A tyrosine on one of the target's helices, followed directly by a second in a loop, is the landmark of this site. The target is a cyanovirin-N domain-containing protein from Zymoseptoria tritici, and the design is a 72-residue minibinder.

Target sequence: MAPIFTYAVAALAFAQSAYAVVYAARCKFGNPLVQNNRITRAVCDLTNEHTTKDGSWHYVEVDNECKYLAGDNPRDQPGWAVFVKYCTYYKGVPDA

Starting binder: SSEEEKEVEKVIEKLMQLILELVDSGLSKEEIRKEFYKRQEEIISESNVSPKRLKKIVEIMKVILEIYLENQ

Predicted structure:
């Protein structure tokens, strides 16, 4: 019965390609553009509260980075659109 | 759920709009804080979002308010 191997391989492939890479998002301001840590933290926290997944977006104080998991393109993660929305409320430039 | 995420978005939008209105109002910082705390209670009372999530959102929005007030 070939189906067991077939569906197991498909399931592993989807799991492996889902959210495997750690990225950092930031909200930048000024000329030249520089990250504002307090605003990036606030936007990160709002993004995390907007999503249904606990801790999927979280601010790392040591690095001043809003860390999240995504696949090969950091901007295809659904939370990226949320981060963009909140960062632009502050008139910031979102970057990941 | 997708529906709760939309409700969360509405609450955040209302709270952000409130902050922007108040910081542009000409009120003193203390008056702005008092008015924010009063009006955020009204926004929250109308929401279907769980109380635990609302509490976290409000705490984040208080930080945002203070950042705006520091920049005045």
């Amino acid at each position: 019965m070939a189906p067991i191997f077939t569906y197991a391989v498909a399931a592993l492939a989807f799991a492996q390609s889902a959210y495997a890479v750690v990225y950092a998002a930031r909200c930048k301001f000024g000329n030249p553009l520089v990250q504002n840590n307090r605003i990036t933290r606030a936007v990160c926290d709002l993004t995390n509260e907007h999503t249904t997944k606990d801790g999927s977006w979280h601010y790392v104080e040591v690095d001043n980075e809003c860390k999240y998991l995504a696949g090969d393109n950091p901007r295809d993660q659904p939370g990226w659109a949320v981060f963009v929305k909140y960062c632009t409320y502050y008139k910031g430039v979102p970057d990941a | 759920s997708s529906e709760e995420e939309k409700e969360v978005e509405k609450v955040i939008e209302k709270l952000m709009q409130l902050i922007l209105e108040l910081v542009d109002s000409g009120l003193s910082k203390e008056e702005i804080r008092k008015e924010f705390y009063k009006r955020q209670e009204e926004i929250i009372s109308e929401s279907n979002v769980s109380p635990k999530r609302l509490k976290k959102i409000v705490e984040i929005m208080k930080v945002i308010l203070e950042i705006y007030l520091e920049n005045q």

The tyrosines are the target's Tyr89 and Tyr90. Nearby lie its nonpolar Ile39, Ala42 and Leu46, along with charged Arg38, Asp45, Glu49 and Lys85. The binder meets this surface with helices 1 and 3. Every structure and effect described here is a model's prediction, untested at the bench. Each mutant is built on, and compared with, the best design so far, which is the baseline.

## Position 5

With E5T, in binder helix 1, predicted affinity rises. Glu5 lies against the target's Thr52, whereas the shorter, uncharged threonine rests on His50. Elsewhere, binder Leu20 reaches Tyr89, while binder Glu13 loses its hydrogen bond to that tyrosine. The helix may be settling a little differently, so the benefit need not come from the threonine's own contact. This mutant becomes the baseline.

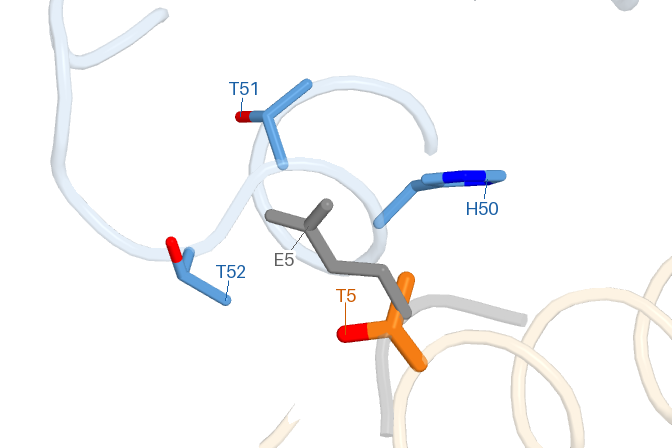
E5T with target His50, Thr51 and Thr52, showing the old side chain in gray, the new one in orange and target residues in blue. These views use one predicted model apiece and draw its polar contacts as dashes; some don't hold up in repeat predictions, and the text doesn't count them.

## Position 53

R53H, in helix 3, is predicted to be severely damaging. Arg53 holds the target's Glu49 through both a salt bridge and a hydrogen bond to its backbone. Histidine is shorter and mostly neutral, so it probably cannot supply either, and the mutant has no reliably modelled binding mode. Arginine stays.

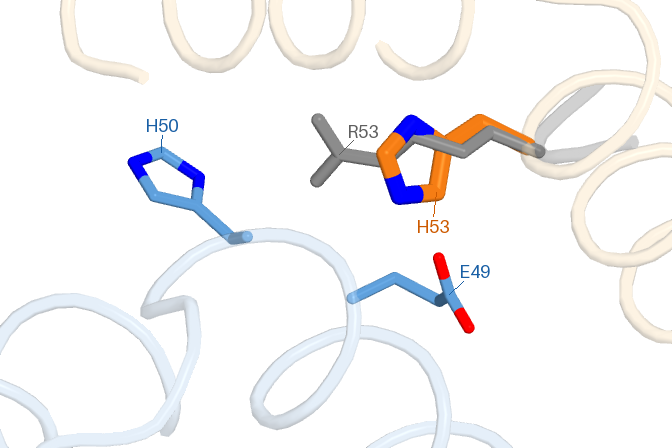
R53H laid onto the earlier design's pose, beside target Glu49 and His50.

## Threonine at position 60

Predicted affinity falls steeply with I60T. The binder's Ile60, in helix 3, sits against Ala42, Asp45 and Leu46 of the target. Threonine keeps the branched shape but offers less nonpolar surface and adds a hydroxyl, likely a poor partner for alanine and leucine. No convincing complex emerges, and the substitution is dropped.

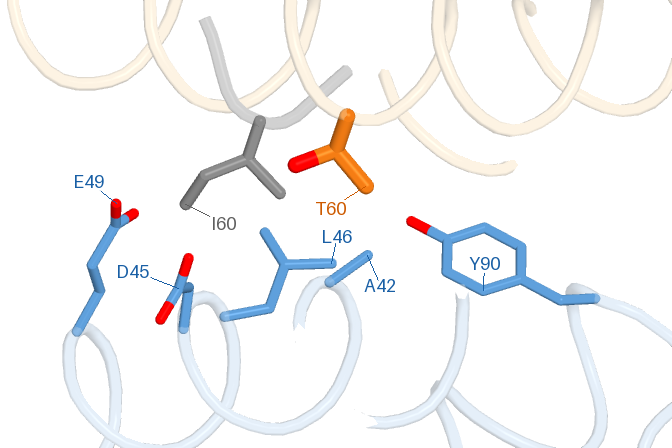
I60T with target Ala42, Asp45, Leu46, Glu49 and Tyr90.

## Methionine at position 60

I60M is computed to be strongly unfavorable. Methionine is nonpolar, yet the model cannot place this mutant with confidence either. Hydrophobicity alone seems insufficient: the patch around target Leu46 may need isoleucine's compact bulk, which a longer, flexible chain does not reproduce. Ile60 remains.

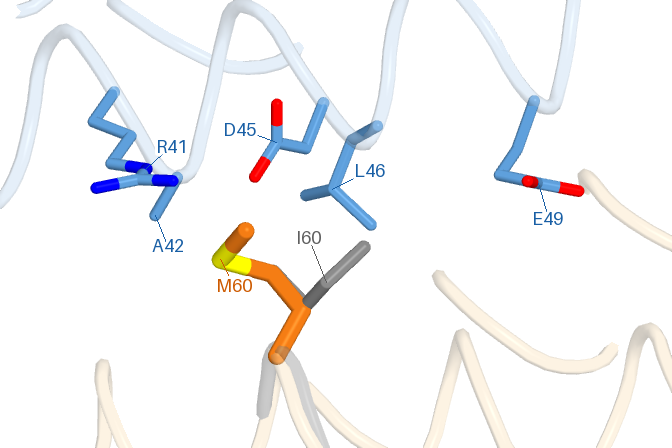
I60M superposed on the earlier design's pose, with target Arg41, Ala42, Asp45, Leu46 and Glu49.

## Arginine at position 9

For E9R, in helix 1, predicted affinity decreases. Glu9 lies against the target's His50 and forms a salt bridge with Lys85. The mutant docks differently, with Arg9 only grazing the target's Gln16. Reversing the charge removes the bridge and would put like charges together, which plausibly disfavors the original arrangement. The baseline is unchanged.

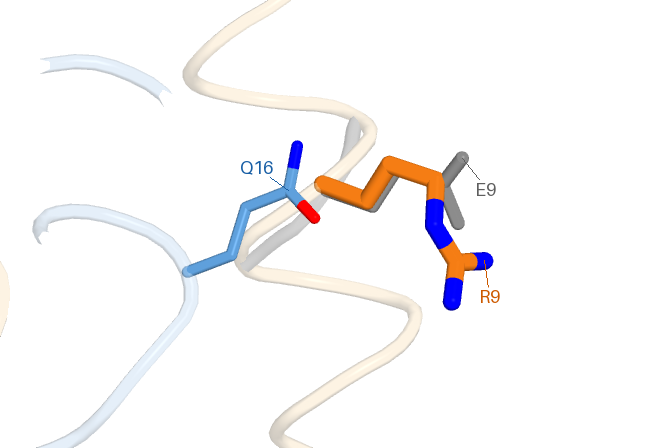
E9R near target Gln16, with the old binder laid onto the new pose.

## Positions 13 and 56

E13D+K56R is predicted to be beneficial. Both substitutions conserve charge. In helix 1, Asp13 keeps the salt bridge to target Lys85, though it lacks the glutamate's additional packing against that lysine. In helix 3, Arg56 lies against and pairs with target Glu49, just as Lys56 does, and binder Ile57 now touches Glu49 too. The ion pairs may have better geometry, but neither substitution can be credited alone. Both are carried forward.

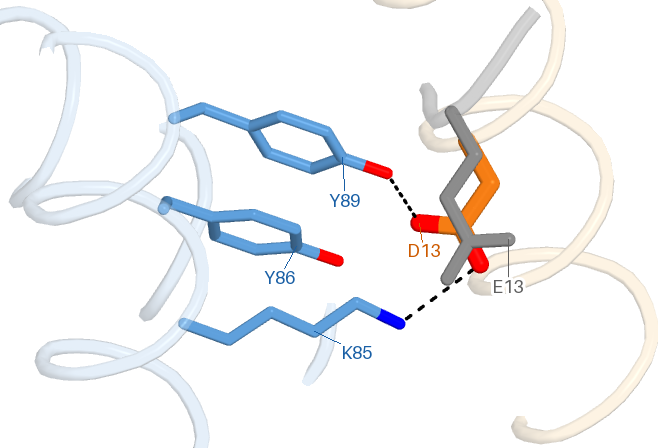
E13D with target Lys85, Tyr86 and Tyr89.

## Position 70

E70A, near the end of helix 3, is computed to be unfavorable. Glu70 forms a salt bridge with the target's Arg38, while alanine makes no lasting contact with the target. The lost ion pair is the simplest explanation, and the glutamate is retained.

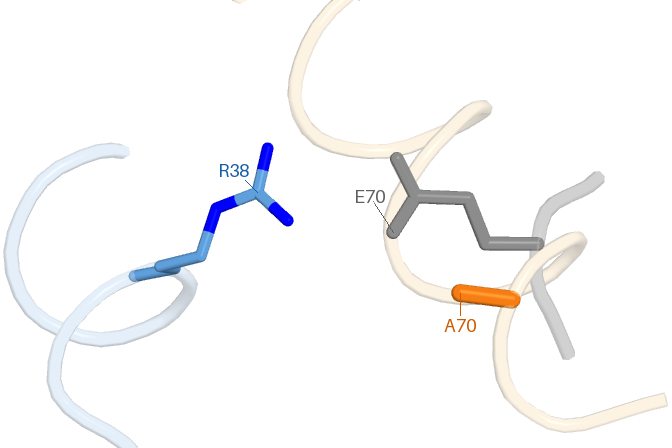
E70A beside target Arg38.

## Lysine at position 60

With I60K, predicted affinity drops sharply. Lysine still lies against target Asp45 and Leu46, and even adds a salt bridge to Asp45. Binder Val8 gains contact with Glu49, while Arg56 stops packing against it. The new ion pair evidently does not compensate, perhaps because a flexible, charged chain covers Leu46 poorly. As with threonine and methionine, isoleucine's combination of shape and hydrophobicity appears to matter, and it stays.

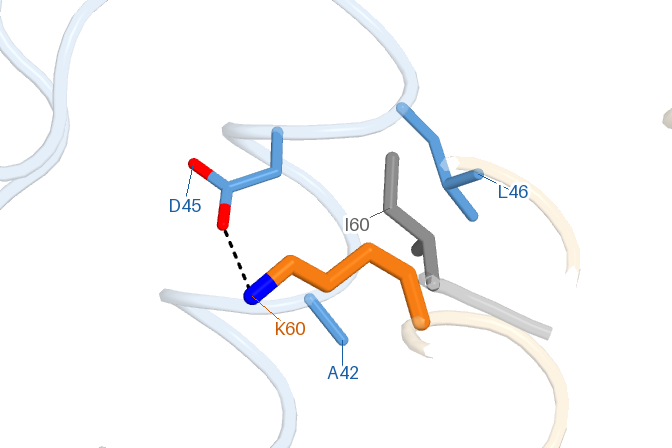
I60K with target Ala42, Asp45 and Leu46.

## Position 12

I12Y is predicted to be highly deleterious. From helix 1, Ile12 fits against the target's Leu46 and Tyr86. A bulky ring with a polar tip probably crowds this spot, and the model finds no dependable way to dock the mutant. It is set aside.

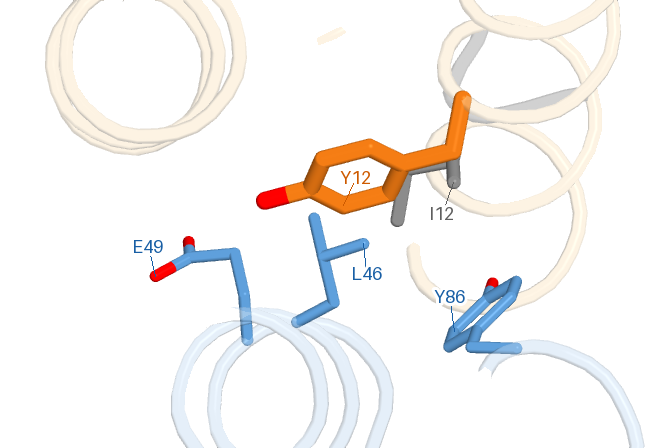
I12Y placed on the earlier design's pose, with target Leu46, Glu49 and Tyr86.

## Position 16

M16R, in helix 1, brings a large fall in predicted affinity. Met16 rests on the target's Tyr89, and so does the arginine, so the contacts do not explain the loss. One possibility is that shielding a charge from water costs more than the ring can repay. Methionine is kept.

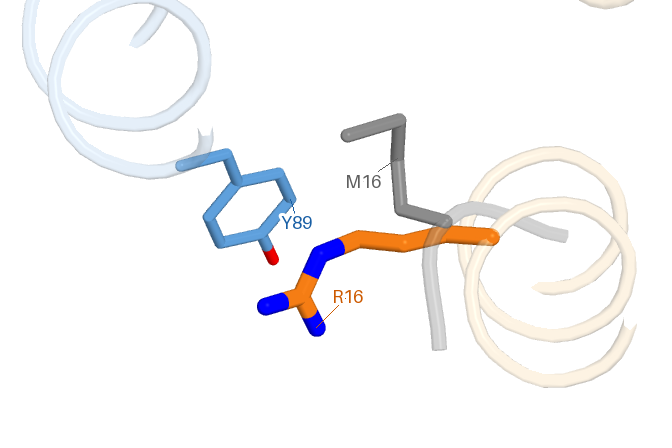
M16R beside target Tyr89.

## Positions 68 and 70

Y68R+E70P is predicted to be neutral. Arg68 takes over the binder tyrosine's contact with target Tyr90. Pro70 gives up the salt bridge to Arg38 and makes no consistent contact, while binder Gln17 gains a hydrogen bond to Tyr89. Given the cost of E70A, something may be compensating, but this pair cannot show what. Neither substitution is adopted.

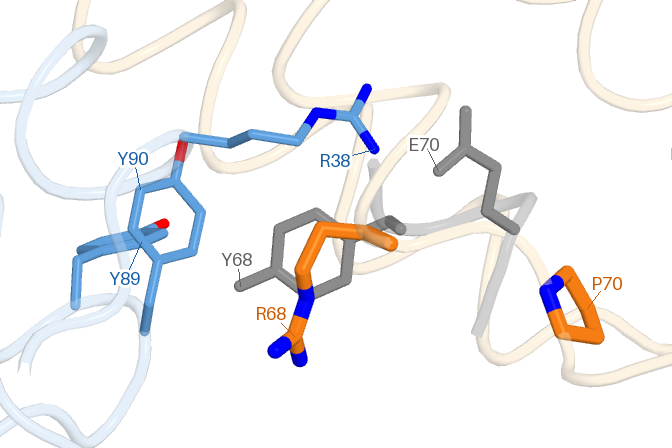
Y68R+E70P with target Arg38, Tyr89 and Tyr90.

## Positions 9 and 20

Predicted affinity decreases with E9S+L20F, both in helix 1. Ser9 makes a hydrogen bond to the target's His50 but loses the salt bridge to Lys85. Phe20 lies on Tyr89, as leucine does. The missing charge is a reasonable suspect, consistent with E9R, although the larger ring at position 20 could also contribute. The baseline stands.

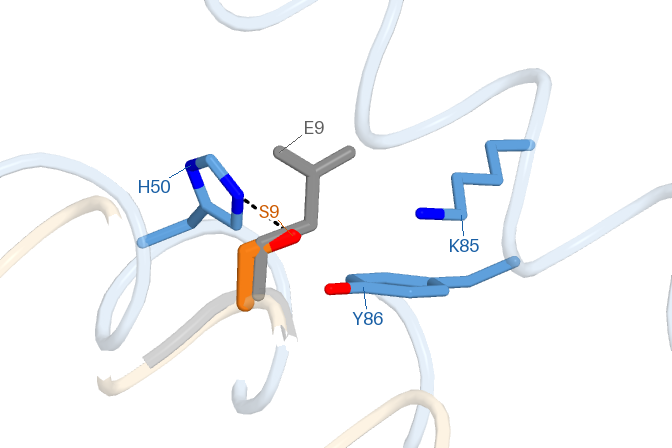
E9S with target His50, Lys85 and Tyr86.

## Arginine at position 9, with Asp13 present

E9R, now on the baseline carrying E13D+K56R, is computed to be very unfavorable. Glu9's contacts with target His50 and Lys85 give way to a complex too uncertain to interpret. This again suggests that Lys85 needs an acidic partner here, even with binder Asp13 nearby. Glu9 stays.

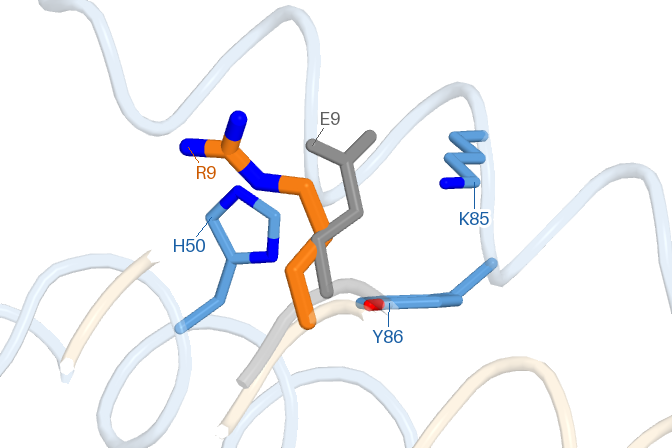
E9R with target His50, Lys85 and Tyr86.

## Position 67

With I67V, in helix 3, predicted affinity increases markedly. Valine keeps isoleucine's contacts with the target's Arg38 and Ile39 and also meets Phe29, in a loop. Binder Leu20 and Val23 now reach Tyr90, and Ile64 reaches Ile39, although Arg56 no longer packs against Glu49. Removing a methyl group seems to let both helices sit closer to this nonpolar end of the site. This mutant becomes the baseline.

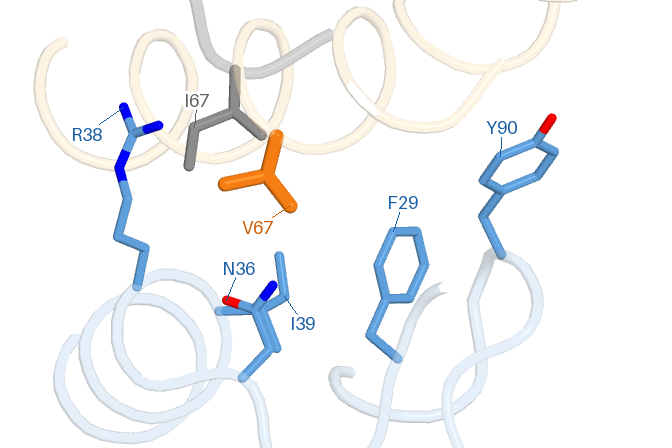
I67V with target Phe29, Asn36, Arg38, Ile39 and Tyr90.

## Position 16, with Val67 present

On this baseline, M16R is predicted to be badly damaging. Arginine again keeps the contact with target Tyr89, and binder Ile64 gains one with Tyr90. However, binder Leu20 and Val23 lose touch with Tyr90, and binder Tyr68 with Phe29. The charged side chain appears to unsettle the surrounding nonpolar packing, and it is not kept.

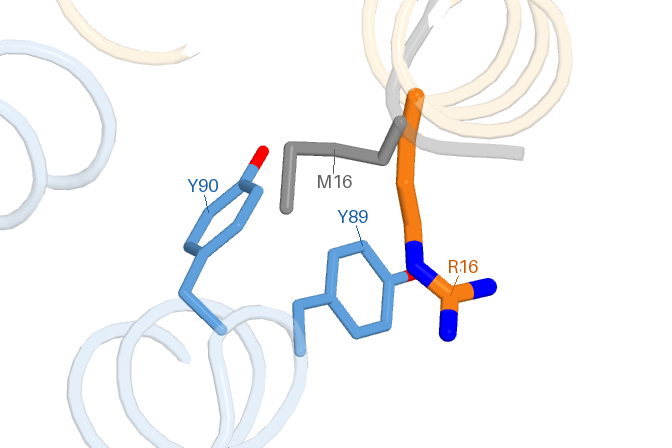
M16R with target Tyr89 and Tyr90.

## Positions 16 and 63

M16R+V63D is computed to be strongly unfavorable. In the baseline, Met16 rests on target Tyr89, while Val63 in helix 3 only brushes Arg38 and Ala42. With both positions charged, no trustworthy binding mode is found. M16R alone already causes a large predicted loss, so the effect of V63D cannot be judged. Both are discarded.

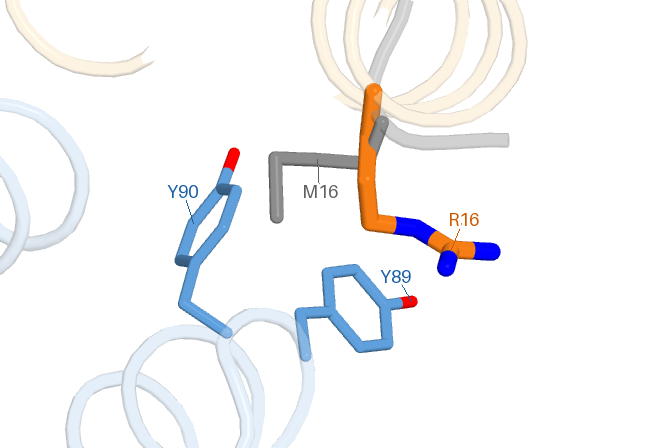
M16R from the double mutant, with target Tyr89 and Tyr90.

## What the target asks of a binder

The best design is E5T+E13D+K56R+I67V. Its predicted affinity is far above that of the start, and its interface is modelled with confidence.

Final binder: SSEETKEVEKVIDKLMQLILELVDSGLSKEEIRKEFYKRQEEIISESNVSPKRLKRIVEIMKVILEVYLENQ

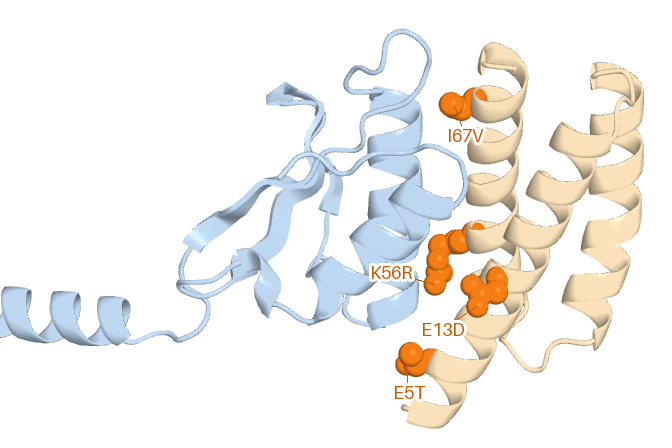
The whole final complex, with the target in pale blue, the binder in pale orange and side chains that differ from the start as orange spheres.

The predictions favor a closely fitted nonpolar center. Binder Ile12 and Ile60, joined by Met61, cover the target's Leu46, and Met16 rests on Tyr89. Toward one end, Leu20, Val23, Ile64, Val67 and Tyr68 meet the surface formed by target Phe29, Ile39 and Tyr90. Valine suits position 67 better than isoleucine, and threonine is preferred to glutamate at position 5.

Around that center, the predictions favor complementary charges: acids at binder positions 9 and 13 for Lys85, arginines at 53 and 56 for Glu49, and glutamate at 70 for Arg38, though that last pairing is lost without net cost in Y68R+E70P.

They argue against tyrosine at 12, arginine at 9 or 16, histidine at 53, and threonine, methionine or lysine at 60. In these models, even a new salt bridge does not make up for replacing a well-fitted nonpolar side chain.